Target, a lipoyl-binding domain-containing protein from Bdellovibrionota: MAAEGAPKSGEYQDGKLWFQRRSSVVTIGLTDMAIEEIGSVQKIDFPDEGEDFGKGEVVLTIDGSNGSIEVTTPAAGLVQSINEKLTEEPDTVTEDPLEEGWLIKLEIEDPSDLKEYA

Starting antibody Fv: VH: EVQLVESGGGLVQPGRSLRLSCTASGFTFDLYAMSWVRQAPGKGLEWVAEIENKAYSYHTEYAESVKGRFTISRDDSKSIVYLQMNSLRTEDTALYYCTRTNSGRRRGGRPARPRMNVWGKGTTVTVSS VL: DIQMTQSPSSVSASVGDRVTITCRASQSISSRLNWYQQKPGKAPKLLIYAASILRSGVPSRFSGSGSGTDFTLTISSLQPEDFASYFCQQFSSYPLTFGGGTKVEME

The predicted pose of the binder on its target:
Amino acid sequence: MAAEGAPKSGEYQDGKLWFQRRSSVVTIGLTDMAIEEIGSVQKIDFPDEGEDFGKGEVVLTIDGSNGSIEVTTPAAGLVQSINEKLTEEPDTVTEDPLEEGWLIKLEIEDPSDLKEYA
Amino acid sequence: EVQLVESGGGLVQPGRSLRLSCTASGFTFDLYAMSWVRQAPGKGLEWVAEIENKAYSYHTEYAESVKGRFTISRDDSKSIVYLQMNSLRTEDTALYYCTRTNSGRRRGGRPARPRMNVWGKGTTVTVSS
Amino acid sequence: DIQMTQSPSSVSASVGDRVTITCRASQSISSRLNWYQQKPGKAPKLLIYAASILRSGVPSRFSGSGSGTDFTLTISSLQPEDFASYFCQQFSSYPLTFGGGTKVEME
């Protein structure tokens, strides 16, 4: 298992999603570009914690006032946690997509999946 | 790095007991099921036992050949999986691997895809008179 | 219990050959099958899960196919590091079971 050369951060899905990695855990969220496309976030269809996903699989869907986005995983992994605040205050994603608007944390199987985003 | 390190193997007489340990590091232990798989000398692989994480109430499953004699358990605070092996038989002689396993339990309407994605190097158990 | 029958038990092949290994389940398991590679003296490694999904980092020369009872693992062009034993494993029902293995060795 090779983590060397795997970036600690990046953007993917045509610049609409960001990730940040600490060890084997990746935090995922929307970029400002995604917010411009879908508008104010109204609903987030979160996965269950512990649910596993392959690389590039849809992990959740976000409905905004102007469209929807399917959020995919940048690496194969398990959902470690969801941002519970968003179940009651989804507009936090609209207002602070790069920090407090993080969506999920993913325990990834192999950081080498991220090398393509370097 | 992700590691599984087994210990506790050895030479024992039939009818005796051993406890194997598997120390995990480098990943979030509580998110995974854990399993034991054994391999007799020169033979194939045999699944032995599995223990789910806390979200699935630590549910356990056993191969028929060990049911009632072996007990799998885990200590999440120490990131250790155990295999208590009682009433050992010569046919239990094998290299015992600890594995990290994605849960086989369905979540969120998606089918489960359990798989043994990390393996230790194994610990040898020899049961002989 | 679901029995997994793997064939052939061994195959002699040369670098560059196409190698096909088959695995048959005693009852339908849908696509609930994994493939593992084991080199001598080493622990097994996961190659393919859910019949056809390659694990991260597995070379694209490996592929898996099948559904129901009949499954194949194909190595499209055998490389020196591919000489090893290969095991299928079903996860349709407990107890989990492995095939008997296929040893791929140098001709």
């Amino acid at each position: 298992m090779a983590a060397e050369g795997a970036p600690k951060s990046g953007e993917y899905q045509d610049g609409k999603l960001w990730f940040q990695r600490r060890s084997s855990v990746v935090t995922i969220g929307l970029t400002d570009m995604a917010i411009e496309e879908i508008g104010s976030v109204q609903k987030i269809d979160f996965p269950d914690e512990g649910e596993d996903f392959g690389k590039g699989e849809v992990v959740l869907t976000i409905d905004g006032s102007n469209g929807s986005i399917e959020v995919t995983t940048p690496a194969a992994g398990l959902v470690q946690s969801i941002n519970e605040k968003l179940t009651e205050e989804p507009d936090t994603v609209t207002e602070d997509p790069l920090e407090e608007g993080w969506l999920i944390k993913l325990e990834i199987e192999d950081p080498s999946d991220l090398k393509e985003y370097a | 790095e992700v590691q599984l390190v087994e210990s506790g193997g050895g030479l024992v007489q039939p009818g005796r007991s051993l406890r194997l340990s598997c120390t995990a590091s480098g990943f979030t232990f509580d998110l995974y099921a854990m399993s034991w798989v054994r391999q007799a000398p020169g033979k194939g692989l045999e699944w032995v036992a599995e223990i789910e994480n806390k979200a699935y109430s630590y549910h356990t499953e056993y191969a028929e050949s060990v049911k009632g004699r072996f007990t799998i358990s885990r200590d999440d605070s120490k990131s250790i999986v155990y295999l208590q092996m009682n009433s050992l038989r010569t046919e239990d002689t094998a290299l015992y691997y600890c594995t990290r396993t994605n849960s086989g339990r369905r979540r969120g309407g998606r089918p489960a895809r359990p798989r043994m994605n990390v393996w230790g190097k194994g610990t040898t158990v020899t049961v002989s008179s | 219990d679901i029995q997994m029958t793997q064939s052939p038990s061994s195959v002699s092949a040369s670098v560059g050959d196409r190698v096909t290994i088959t695995c048959r389940a005693s009852q339908s398991i849908s696509s609930r099958l994994n493939w593992y590679q084991q080199k001598p003296g080493k622990a097994p490694k996961l190659l393919i899960y859910a019949a056809s999904i390659l694990r991260s980092g597995v070379p694209s020369r490996f592929s898996g196919s099948g559904s129901g009872t009949d499954f194949t693992l194909t190595i499209s062009s055998l490389q020196p590091e591919d000489f090893a034993s290969y095991f299928c494993q079903q996860f349709s029902s407990y107890p989990l079971t492995f095939g008997g293995g296929t040893k791929v060795e140098m001709e």

The site is an acidic surface of strands and loops around the hydrophobic target residues F53 and L78. In CDR-H1, heavy T28, L31 and Y32 together cover target L78, Q80 and E107, while CDR-H3 arginines pair with target D52, E57 and E109. Antibody residues are marked heavy or light, and numbering runs sequentially along each chain. All structures and binding outcomes here are model predictions, not measurements. Each trial is compared with the reference, the best design so far.

Trial 1 is light S52D, at a CDR-L2 position without lasting target contact. Computed binding goes up, and the variant becomes the reference. The aspartate makes no steady contact either, but nearby light R55 gains a salt bridge to target E109, suggesting an indirect effect.

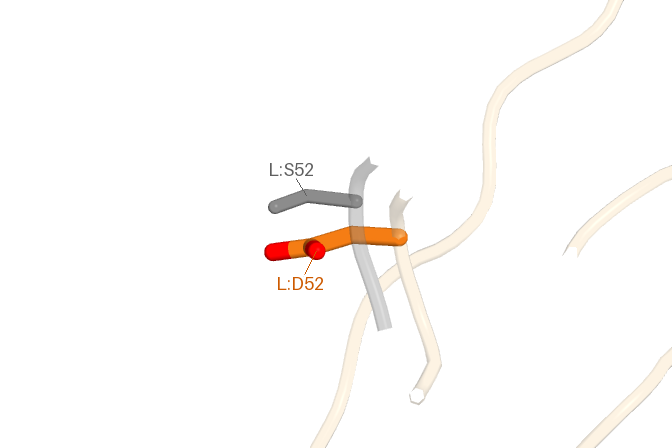
Light S52D, with the old side chain gray and the new one orange; target residues, blue in other close-ups, are too distant to appear. Dashes in these pictures mark polar contacts in a single prediction; only those that persist from model to model count as bonds in the text.

Trial 2 combines heavy F27L + heavy R107K + light S56D. The phenylalanine grazes target S24 and E107, the arginine hydrogen-bonds to the target E49 backbone and lies against G50 and E51, and the serine contacts target D110 and hydrogen-bonds to D113. The variant underperforms in silico. The pose shifts, the lysine moves to target D48, and heavy T28 loses hydrogen bonds. The new aspartate sits near target D113, so repulsion may contribute.

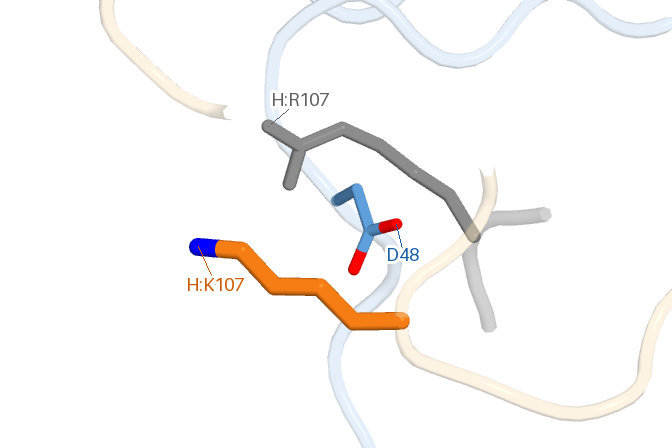
Heavy R107K near target D48, with the old binder laid onto the new pose.

Trial 3 tests heavy G26R + F27S + R107K, changing the same phenylalanine and arginine along with a glycine that skims target S23 and S24. Predicted affinity is about level, and the reference stays. In a shifted pose, CDR-H1 loses contacts with target E107 but gains others with Q80 and G50, which may compensate. The lysine only brushes target D48.

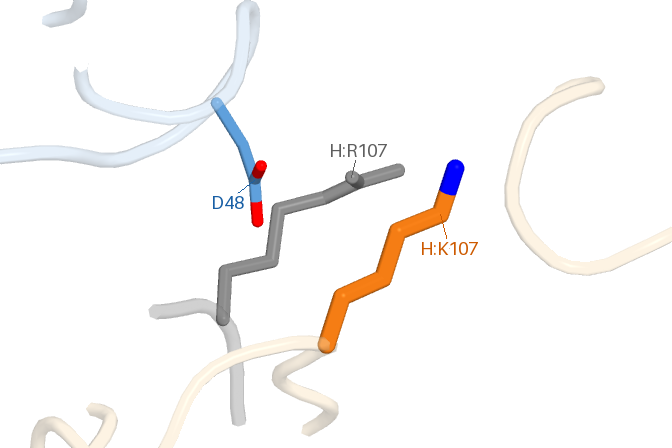
Heavy R107K and target D48, with the old binder superimposed on the new pose.

Trial 4 is heavy L31I, replacing a leucine that rests against target Q80 and E107. The swap is predicted to weaken binding. Isoleucine contacts target L78 and E107, and CDR-H3 loses contacts with target E51 and D52. Since both side chains are hydrophobic, branching closer to the backbone is the likely difficulty.

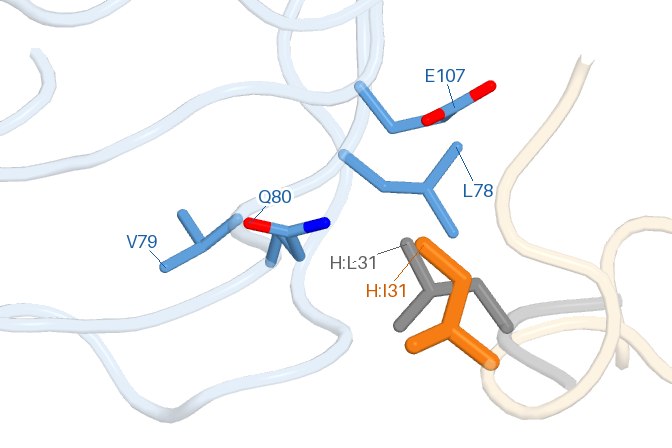
Heavy L31I with target L78, V79, Q80 and E107.

Trial 5 makes heavy F27Y + Y32W + R110N. The phenylalanine is peripheral, and the tyrosine lies against target L78 and E107. The arginine contacts target E51, F53 and the D52 backbone, and pairs with E57. Predicted affinity rises, and all three swaps enter the reference. Heavy Y27 stays peripheral, the tryptophan extends to target E109, and the asparagine has no lasting contact. As the pose shifts, heavy G26 bonds to target S24, heavy N102 engages target L78 and E109, and heavy R107 finds new partners. This rearrangement may outweigh the lost arginine contacts, though no swap is isolated.

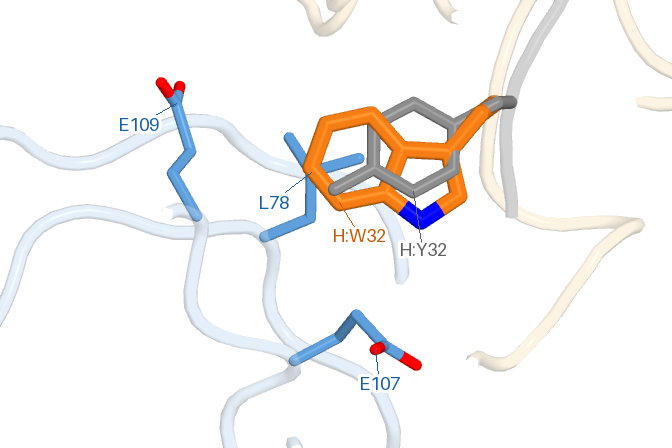
Heavy Y32W with target L78, E107 and E109.

Trial 6 combines heavy W32R + heavy R113F + light R32Y. The tryptophan covers target L78, E107 and E109, heavy R113 pairs with target E57, and light R32 has no steady target partner. Computed binding goes down sharply. The antibody cannot be placed reliably, so new contacts are unknown. Losing the aromatic cover, the salt bridge or both could be responsible.

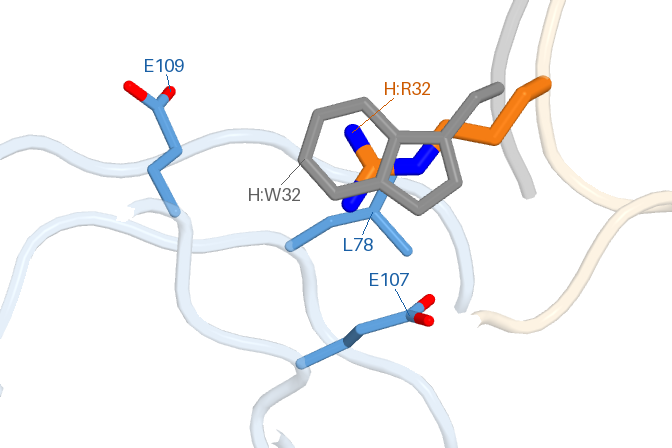
Heavy W32R with target L78, E107 and E109.

Trial 7 tests heavy G26N + N102S + R106Q. The glycine backbone bonds to target S24, the asparagine bonds to target D52 and E109 while touching L78, and the arginine skims target E51, D52 and E57. The variant underperforms in silico. The pose moves, heavy N26 and S102 make only glancing contacts, and the glutamine makes no lasting ones. Lost hydrogen bonds plausibly contribute, with serine perhaps too short to replace asparagine.

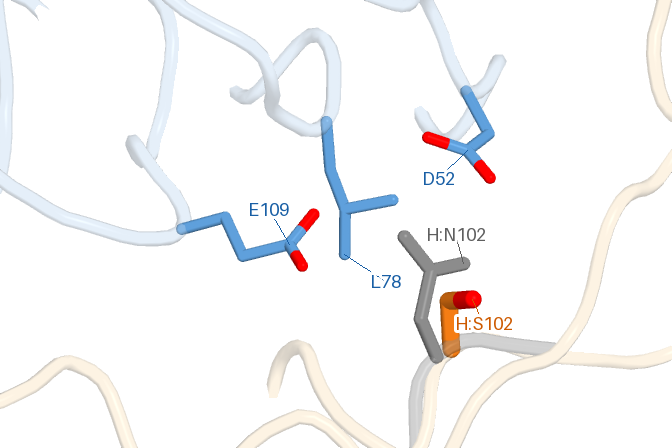
Heavy N102S with target D52, L78 and E109.

Trial 8 makes heavy W32Y + R105S + N117D. The tryptophan spans target L78, E107 and E109, the arginine bonds backbone to backbone with target D52, and the asparagine bonds to target E109. Computed binding is essentially unchanged, and the reference is kept. Tyrosine still covers target L78 and E107, and serine preserves the backbone bond. The aspartate puts negative charge beside target E109, a cost perhaps offset by a new salt bridge from heavy R113 to target D52.

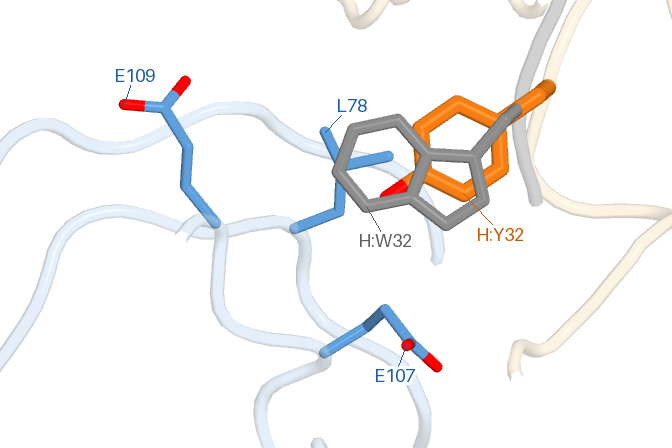
Heavy W32Y with target L78, E107 and E109.

Trial 9 is heavy R115Y, at a CDR-H3 arginine that forms salt bridges with target D52 and E109. Predicted affinity falls steeply, and no dependable pose emerges. A neutral tyrosine cannot balance these carboxylates, so the positive charge probably anchors the interface.

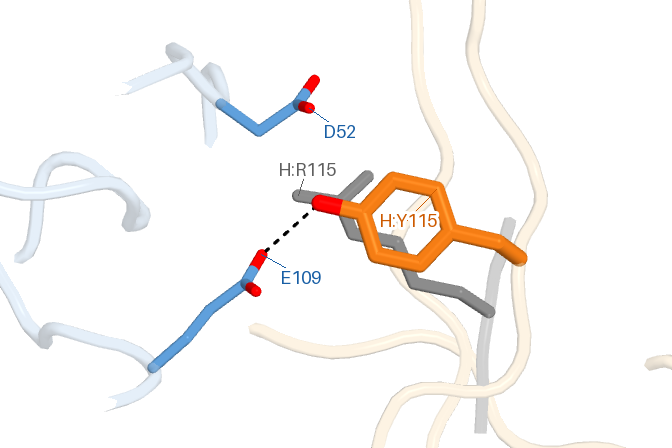
Heavy R115Y with target D52 and E109.

Trial 10 combines heavy T28Y + G104Y + R107N. The threonine hydrogen-bonds to target Q80 and E107, and the glycine grazes target G50, D52 and L78. The arginine pairs with target D45 and E51, bonds to the F46 and V59 backbones, and lies against P47 and F53. The swaps are predicted to weaken binding greatly, leaving the pose unresolved. Asparagine lacks arginine's reach and charge, and either tyrosine could crowd the interface.

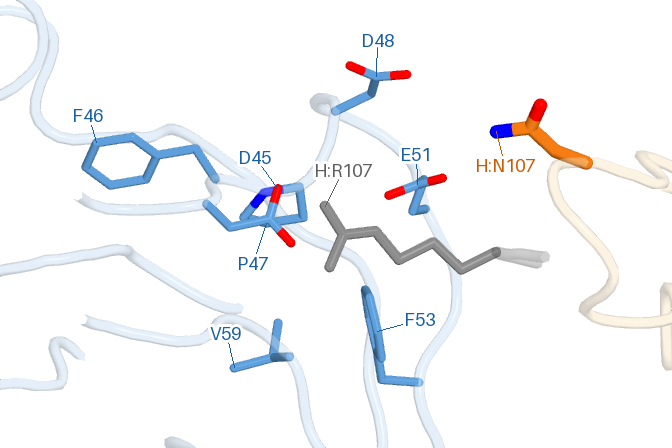
Heavy R107N, laid onto the earlier pose, with target D45, F46, P47, D48, E51, F53 and V59.

Trial 11 is heavy N102V, at the asparagine that touches target L78 and bonds to D52 and E109. Computed binding goes down. Valine rests against target D52, while heavy R105 loses its backbone bond and heavy R107 loses its links to target D45 and F46. In this background, the asparagine's hydrogen bonds may help position CDR-H3.

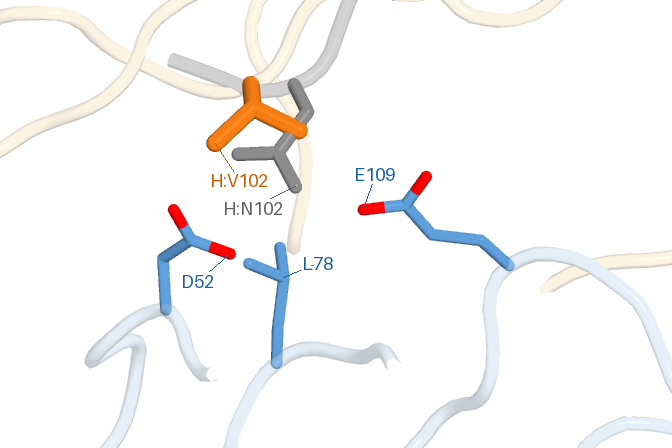
Heavy N102V with target D52, L78 and E109.

Trial 12 tests heavy Y27F + D30Y + R113F. The tyrosine brushes target S24 and E107, the aspartate has no steady target contact, and the arginine pairs with target E57. The variant underperforms in silico by a wide margin. Heavy F27 and Y30 touch the target only lightly, heavy F113 is disengaged, and heavy R107 loses target F53 and V59. Heavy R113F is shared with trial 6, making the lost salt bridge the leading suspect, although it is never tested alone.

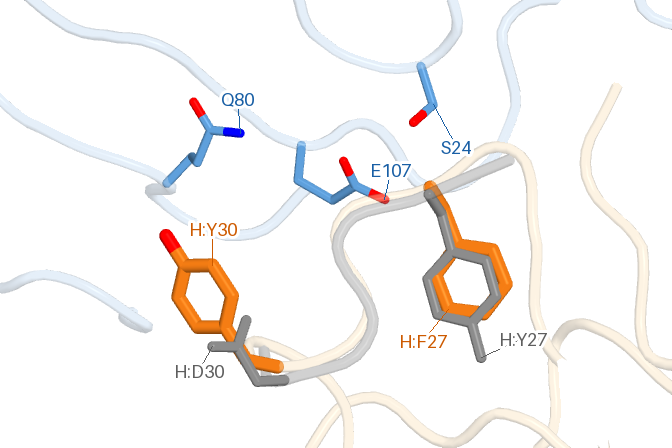
Heavy Y27F + D30Y with target S24, Q80 and E107.

Trial 13 makes heavy Y27F + S57N + N102F. The tyrosine is peripheral, the CDR-H2 serine has no lasting target contact, and the asparagine meets target D52, L78 and E109. Predicted affinity falls. Heavy F27 and N57 add no contacts, while heavy F102 spreads over target D52, G77, L78 and E109, and heavy G26 loses its bond to target S24. A large nonpolar ring may be costly against carboxylates that need water or polar partners.

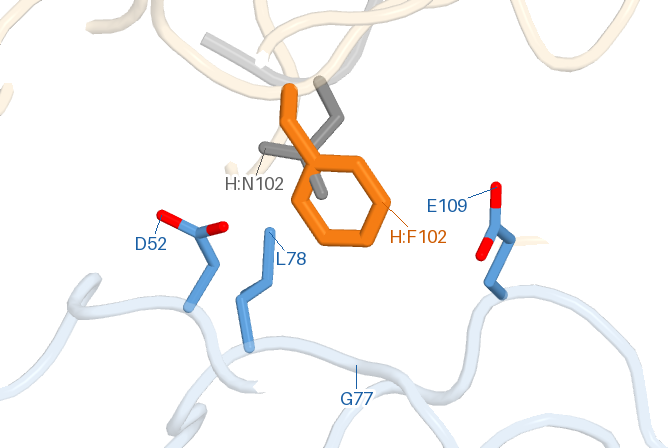
Heavy N102F with target D52, G77, L78 and E109.

Trial 14 combines heavy Y27F + W32Y + N102V. The tyrosine skims target S24 and E107, the tryptophan covers target L78, E107 and E109, and the asparagine contacts target D52, L78 and E109. The variant outperforms the reference in silico and replaces it. Heavy F27 remains peripheral, heavy Y32 and V102 both meet target L78, and light R55 and S56 gain contacts with target E109. Since valine alone lowers predicted affinity, its effect depends on context. The smaller ring at heavy 32 may let it settle against target L78 and leave room for the light chain.

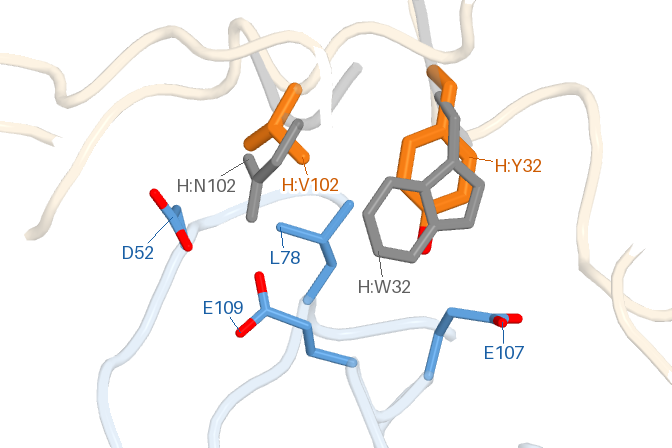
Heavy W32Y + N102V with target D52, L78, E107 and E109.

The best design overall is that of trial 14: VH: EVQLVESGGGLVQPGRSLRLSCTASGFTFDLYAMSWVRQAPGKGLEWVAEIENKAYSYHTEYAESVKGRFTISRDDSKSIVYLQMNSLRTEDTALYYCTRTVSGRRRGGNPARPRMNVWGKGTTVTVSS VL: DIQMTQSPSSVSASVGDRVTITCRASQSISSRLNWYQQKPGKAPKLLIYAADILRSGVPSRFSGSGSGTDFTLTISSLQPEDFASYFCQQFSSYPLTFGGGTKVEME

It differs from the start by light S52D + heavy N102V + heavy R110N. Its computed binding is far stronger, and its interface is modelled with confidence.

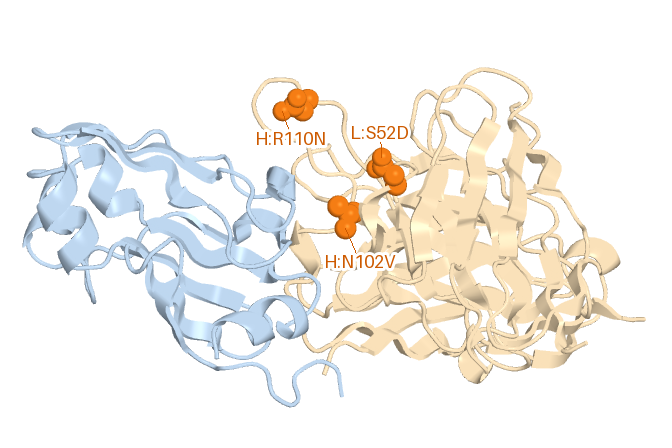
The final complex, with the target pale blue, the binder pale orange and side chains that differ from the start as orange spheres.

For this target, the predictions favor long, positively charged side chains in CDR-H3: heavy R115 at target D52 and E109, heavy R113 at target E57, and heavy R107 at target D45, E51 and the nearby backbone. Only heavy R115 is supported by a single swap. In CDR-H1, they favor a small hydrogen-bonding threonine at heavy 28, leucine over isoleucine at heavy 31, and an aromatic ring at heavy 32. Target L78 is best served by heavy Y32 and V102 together, whereas asparagine is preferred at heavy 102 alongside heavy W32. A neutral, polar light S56 suits the acidic edge at target E109 and D113. The predictions argue against aromatic replacements for the salt-bridging arginines and, less firmly, against bulk at heavy 28, 102 or 104 and negative charge at light 56.